Designing a minibinder against a tRNA-dihydrouridine synthase

The target is tRNA-dihydrouridine(16/17) synthase [NAD(P)(+)] from Emiliania huxleyi.

Target sequence: RLVLAPMVGASELPFRLLSRKYGADLCYTPMIYSARFVEDDAYRQAELRTAPGDAPLVAHFCGNCPATLLKAARLAEPHVCAVDLNLGCPQRVAHSGNFGSYLCATAEGRATVLSIVRTLSSHLRVPVFCKIRLLDELDETLSFVRQLRDAGCALLAVHGRYRGSATRRRDGPAHLEQVAAVVAEVKRAAGEQMPVLSNGNVRSAADLLSALAATGADGVMSAEGALDDPAIF

Starting binder: NHNPYNLPPLGSPEGNKMMLAAQLALFRELLDRIIERRGSSGEEAREFRAEFDRLSDRALAAPREDHPPIYAELARLFRRVEQ

Predicted complex (target, then binder):
């Protein structure tokens, strides 16, 4: 029973209550370093630890190696309802490790991401999600989104800020018009359409509904940048 | 095993409708909490809930392309209730 749940870390209580009413209460882990998850049993056990009522769970991985991510995802698979790729982290650790938004910055990096998505989606029994930021050019973003869908991405969350934000997630307003363009691009396909979530900093039900109206997104993800920001650790 | 694998396919009509219903139910819960905090009269509270329920029913019956204007009407309702 997979249902859209934009909750990450500390839950947004209203959204959790709604999800539970429809039999879903989806939460993401903090960002998990895929290589460490494979190599370090204590780290793996800690990152998979849950409490009563903390299910269903999405494992939120970073990395740049298809084989390593597949090994990590297979270790997580019995414990989660989906695997998510962090493709949006803009922090210094992501730059140094060549993952998150920095992996998406070049054509070579994006080809690696597509290889990862194809590898995971073809070998796992759980769906593969992706969480991205806008690329520097809208046409690049739209092309990448089509490629992610075609590679087997089952759900896409789009953070409406560019990778180049040198500061925290609160730098300027989200570019909801570009998120809307992503949604429109996905919706052009006939047949089944990958759900697209708008990820932004909203504080009220009215603002959440306004974001859905403005973007046409299938849902919103709350402002959970704390879990997508490894500097917190 | 805590991995519920039996959900409708994401992007399918069933999956999309389930996601929509979940979000509308969330907003209905939020509306009820705001109405309680506001201390609205019984008649006023019934009117707010009825308006929500009409918009929610419209969204559930409408294709995805028609949802954004319904969400805009819902946003306006919440702003009135928050006032």
């Amino acid at each position: 029973r997979l249902v859209l749940a934009p909750m990450v870390g500390a839950s947004e209580l209203p959204f959790r209550l709604l999800s539970r009413k429809y039999g879903a209460d989806l939460c993401y882990t903090p960002m998990i370093y895929s290589a460490r998850f494979v190599e370090d049993d204590a780290y793996r056990q800690a990152e998979l630890r849950t409490a009563p009522g903390d299910a269903p769970l999405v494992a939120h991985f970073c990395g740049n190696c298809p084989a390593t991510l597949l090994k990590a995802a297979r270790l997580a698979e019995p414990h989660v309802c989906a695997v998510d790729l962090n493709l949006g982290c803009p922090q210094r650790v992501a730059h140094s490790g060549n993952f998150g938004s920095y992996l998406c910055a070049t054509a070579e990096g994006r080809a690696t991401v597509l290889s990862i998505v194809r590898t995971l989606s073809s070998h796992l029994r759980v769906p593969v999600f992706c969480k991205i930021r806008l690329l520097d050019e809208l046409d690049e973003t739209l092309s990448f989104v089509r490629q992610l869908r075609d590679a087997g991405c089952a759900l896409l969350a789009v953070h409406g800020r560019y990778r180049g934000s040198a500061t925290r997630r609160r730098d300027g307003p989200a570019h909801l018009e570009q998120v809307a363009a992503v949604v429109a691009e996905v919706k052009r396909a006939a047949g089944e359409q990958m759900p697209v979530l708008s990820n932004g900093n909203v504080r009220s039900a009215a603002d959440l509904l306004s974001a859905l109206a403005a973007t046409g997104a299938d849902g919103v993800m709350s402002a959970e940048g704390a879990l997508d920001d490894p500097a917190i650790f | 095993n805590h991995n519920p694998y039996n959900l409708p396919p994401l992007g399918s009509p069933e999956g999309n409708k389930m996601m929509l219903a979940a979000q509308l139910a969330l907003f209905r819960e939020l509306l009820d909490r705001i109405i309680e905090r506001r201390g609205s009269s019984g008649e006023e509270a019934r009117e707010f809930r009825a308006e929500f329920d009409r918009l929610s029913d419209r969204a559930l019956a409408a294709p995805r392309e028609d949802h954004p204007p319904i969400y805009a009407e819902l946003a306006r309702l919440f702003r009135r209730v928050e006032q």

Every structure and outcome here is a prediction, and none rests on measurement.

What happens with A25→P and Y71→F, when the binder's A25 rests on target Y22 and its Y71 on target L209, L212 and A213? Predicted affinity falls, so the starting design stays. The binder shifts, P25 only grazes Y22, and F71 loses L209. Proline may distort the binder's first helix, though either substitution could be responsible.

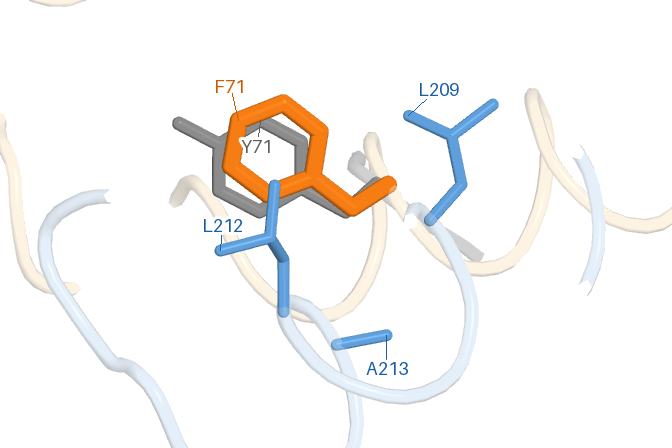
Y71→F beside target L209, L212 and A213, with the old side chain gray, the new one orange and target residues blue. The close-ups each come from a single predicted structure, whose polar contacts are dashed; a bond that most other predictions lack is treated as absent in the text.

How about S12→W, in a loop that brushes target E192, with L74→R, where the third helix meets target L209? This candidate scores far below the start and has no reliable placement. Burying a charge against leucine is a plausible cause, as is crowding from tryptophan.

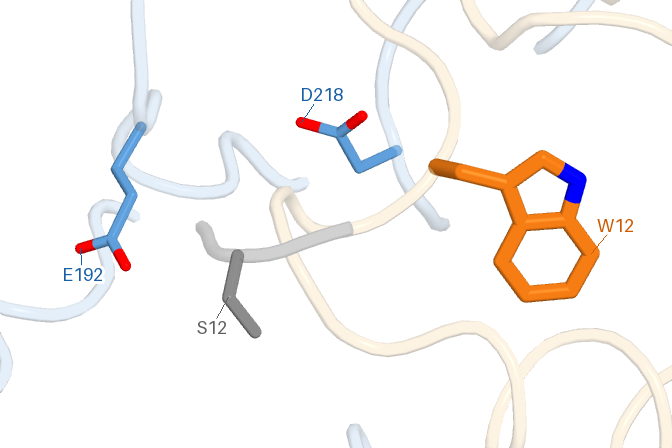
S12→W laid onto the earlier pose, near target E192 and D218.

In the first helix, L26 touches target P14 and L18, while F27 touches target A205, L208 and L209. What follows from L26→E and F27→A? The pair is expected to reduce affinity sharply. E26 merely skims target G23 and A27 has no lasting partner, suggesting that charge and lost bulk have stripped away hydrophobic packing.

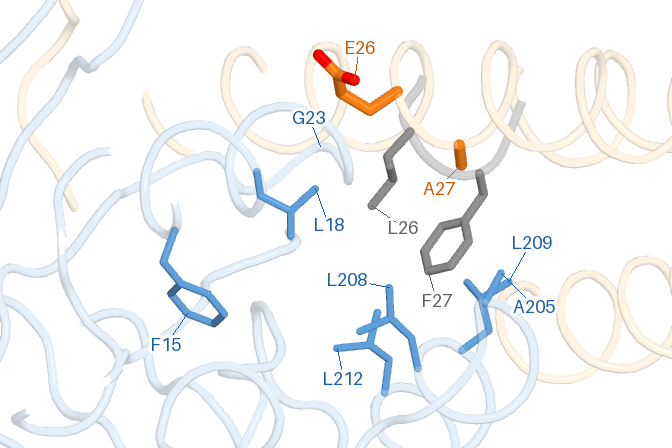
L26→E and F27→A with target L18, G23, A205, L208 and L209.

And F27→L alone, facing the same A205, L208 and L209? Predicted affinity holds about level, and phenylalanine stays. Leucine reaches only L209 in a shifted pose, so a smaller hydrophobic group apparently suffices.

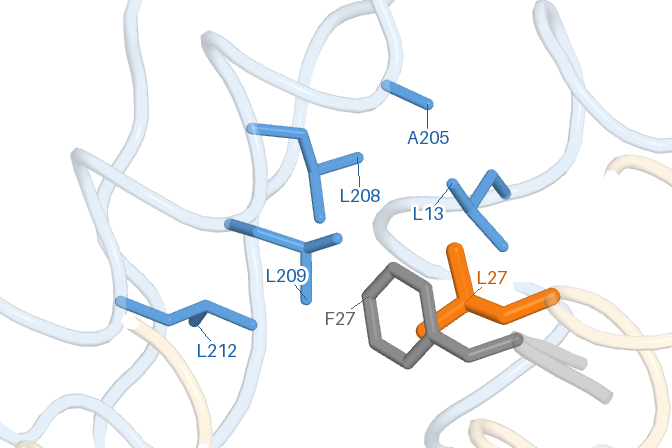
F27→L with target A205, L208, L209 and L212.

What does a larger ring, F27→W, do on that patch? It scores about the same and is not kept. Tryptophan trades target A205 for L212, and binder L30 finds target F233, while binder R64 stops packing against target Q193. The gains and losses may cancel.

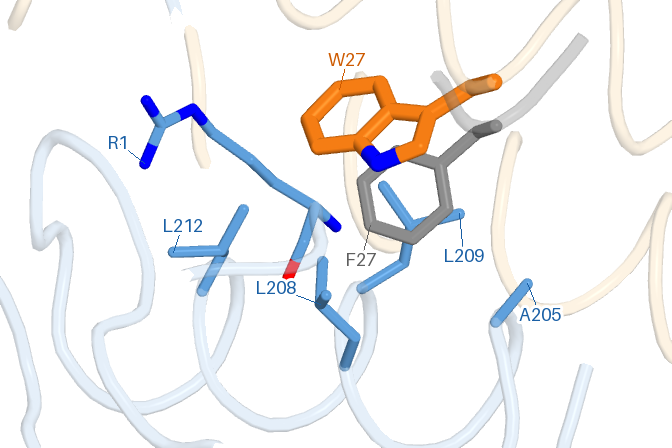
F27→W with target A205, L208, L209 and L212.

Binder M18 lies against target V3, and binder P68 against target A213. How do M18→K and P68→S fare? By the model, binding is about as likely as before, and neither is adopted. K18 has no stable contact and binder R64 loses its salt bridge to target D218, but S68 adds a hydrogen bond to the A213 backbone, perhaps compensating.

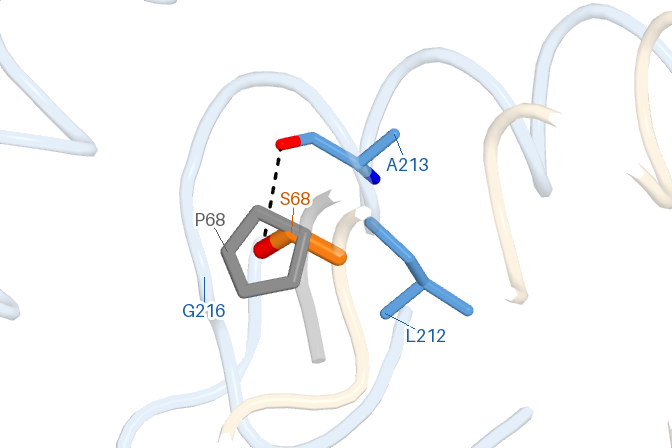
P68→S beside target L212, A213 and G216.

Does Y5→R matter, at a loop position with no persistent target contact? Predicted affinity hardly moves, so the start remains the best design so far. Arginine finds no steady partner either, which probably explains the indifference.

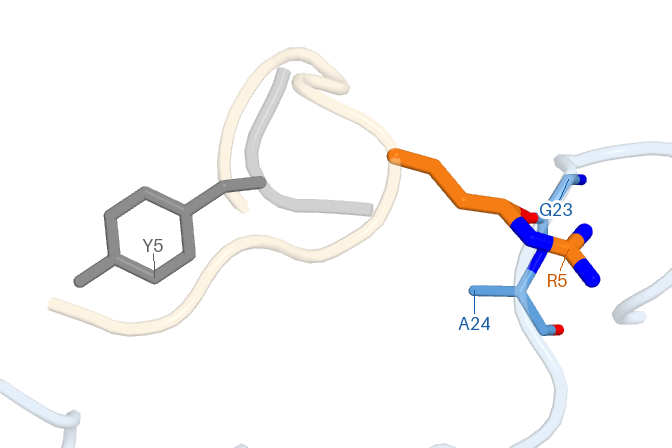
Y5→R near target G23 and A24, with the old binder laid onto the new pose.

What of N3→F, at another unengaged loop position, together with L26→F, where leucine meets target P14 and L18? Predicted affinity rises, and both are carried forward. In a shifted pose, F3 lies on target C81, F26 keeps L18, and binder L30 reaches target F233. Added nonpolar surface probably helps, but neither ring can be credited alone.

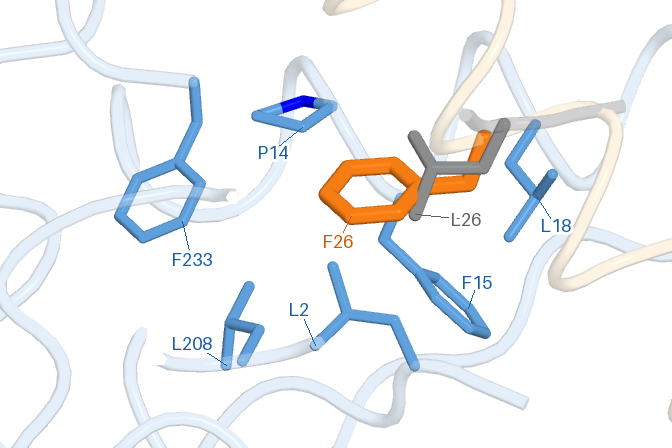
L26→F among target P14, F15, L18 and F233.

Binder F27 now touches target A205, L208, L209 and L212. What does F27→V do? It scores level with the best design so far and is set aside. Valine retains only L209, but binder L30 picks up A205, possibly covering for the missing ring.

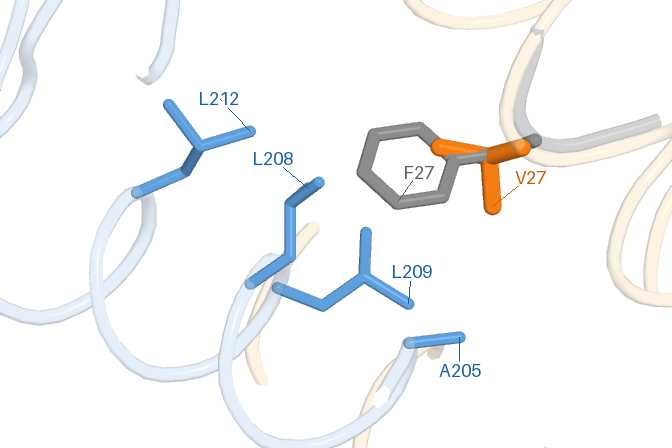
F27→V with target A205, L208, L209 and L212.

In the third helix, R79 hydrogen-bonds to target S210, and E82 lightly brushes target S204, A205 and A206. Do R79→M and E82→T make a difference? Predicted affinity is essentially unchanged, and neither is kept. M79 only grazes A206 and S210, and T82 makes no lasting contact. The hydrogen bond seems dispensable, although new packing elsewhere may mask its loss.

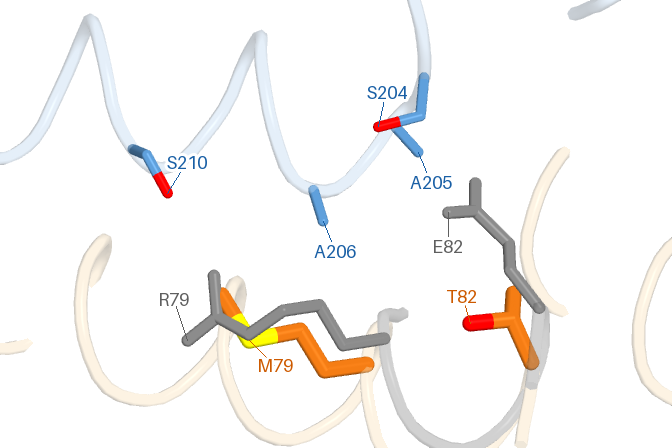
R79→M and E82→T near target S204, A205, A206 and S210.

What comes of N16→E, where the first helix scarcely reaches target Q193 and P195? It is expected to enhance affinity, and this candidate becomes the best design so far. E16 has no steady partner, so its contacts do not explain the gain. The binder shifts, bringing its L7 onto target C81 in place of F3 and its A22 onto target L17, while giving up hydrogen bonds to Q193.

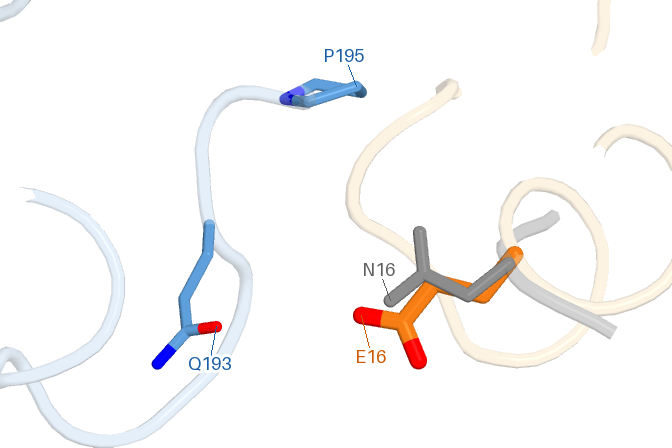
N16→E near target Q193 and P195.

Binder S12 still skims target E192, and F27 now adds target V220 to its patch. Where do S12→R and F27→M lead? By the model, the candidate is far less likely to bind, and no dependable pose emerges. Since position 27 tolerates other hydrophobic residues and both candidates that enlarge S12 fare badly, suspicion falls on the loop, though S12 is never changed alone.

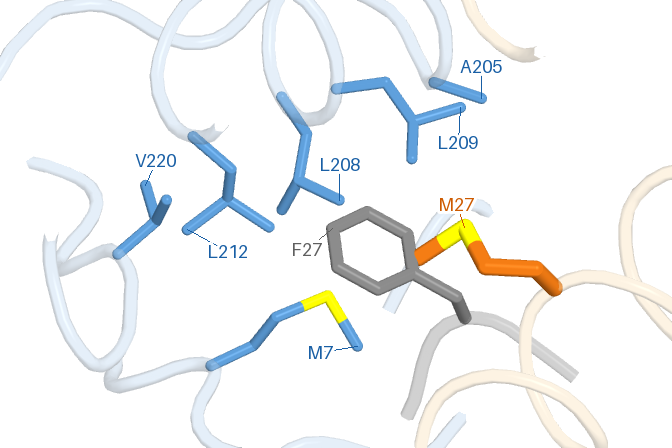
F27→M with target A205, L208, L209, L212 and V220.

With binder F3 now on target A55 and P56, and binder L30 on target F233, what do F3→L and L30→A bring? Predicted affinity stays much the same, and the pair is dropped. L3 loses its hold, but A30 still meets F233 and binder I34 joins it, which may offset the loss.

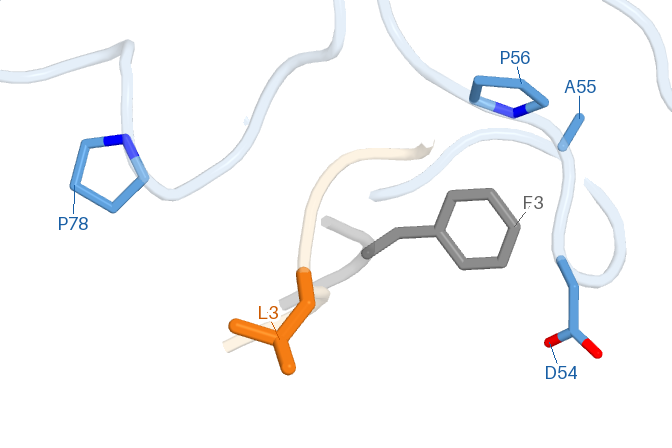
F3→L near target D54, A55, P56 and P78.

How does A22→G fare, when the alanine sits against target L17 and L18? It scores about even, and alanine stays. Glycine only brushes target L18 and S19, suggesting that the methyl group contributes little.

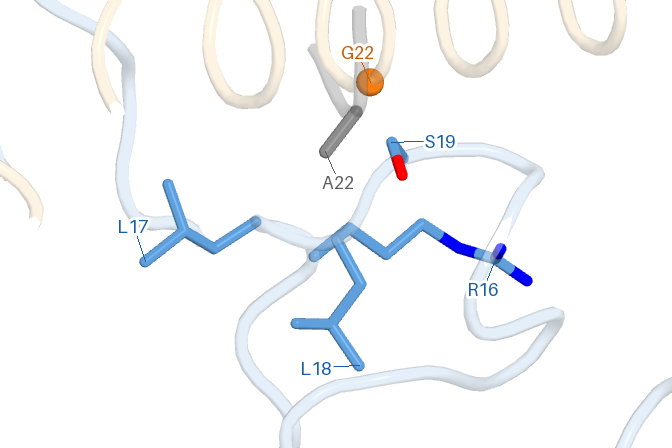
A22→G beside target R16, L17, L18 and S19.

Binder R64 forms a salt bridge with target D218 but lies against the like-charged target K187, while binder F78 covers target A205, A206 and L209. What about R64→K with F78→D? Predicted affinity falls steeply, leaving no trustworthy placement. Lysine preserves the positive charge, so aspartate on a nonpolar patch is the likelier cause, though the two are not separated.

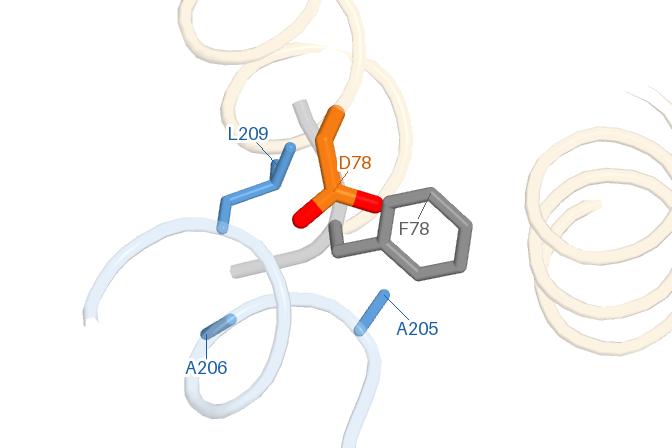
F78→D with target A205, A206 and L209.

The best design overall carries N3→F, N16→E and L26→F, scores far above the start, and has a confidently predicted interface.

Its sequence: NHFPYNLPPLGSPEGEKMMLAAQLAFFRELLDRIIERRGSSGEEAREFRAEFDRLSDRALAAPREDHPPIYAELARLFRRVEQ

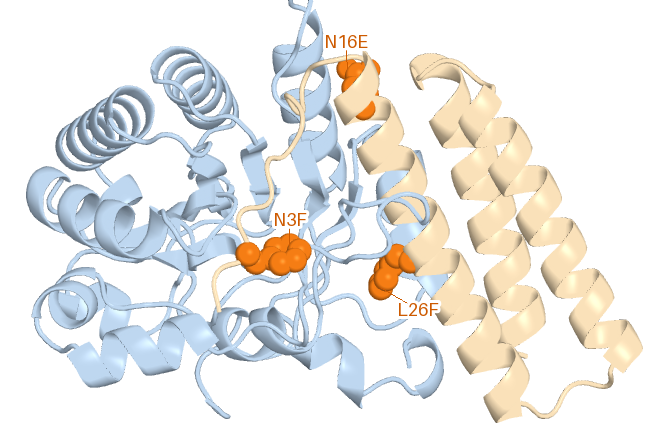
The final complex, with the target pale blue, the binder pale orange, and N3→F, N16→E and L26→F as orange spheres.

What, then, does this target want? The predictions favor hydrophobic cover for its helix from A205 to A213, supplied by binder F27, Y71, L74, A75 and F78, with position 27 accepting sizes from valine to tryptophan. Binder L10 and M19 add nonpolar packing around target P195, and binder R64 and E29 form salt bridges with target D218 and R16 respectively, though none is tested alone.

In the binder, the predictions also favor glutamate at 16 and the phenylalanine pair at 3 and 26, although the ring at 3 appears replaceable. With the caution that paired substitutions demand, they argue against charge at 26, 74 or 78, a large residue at 12, and proline within the first helix.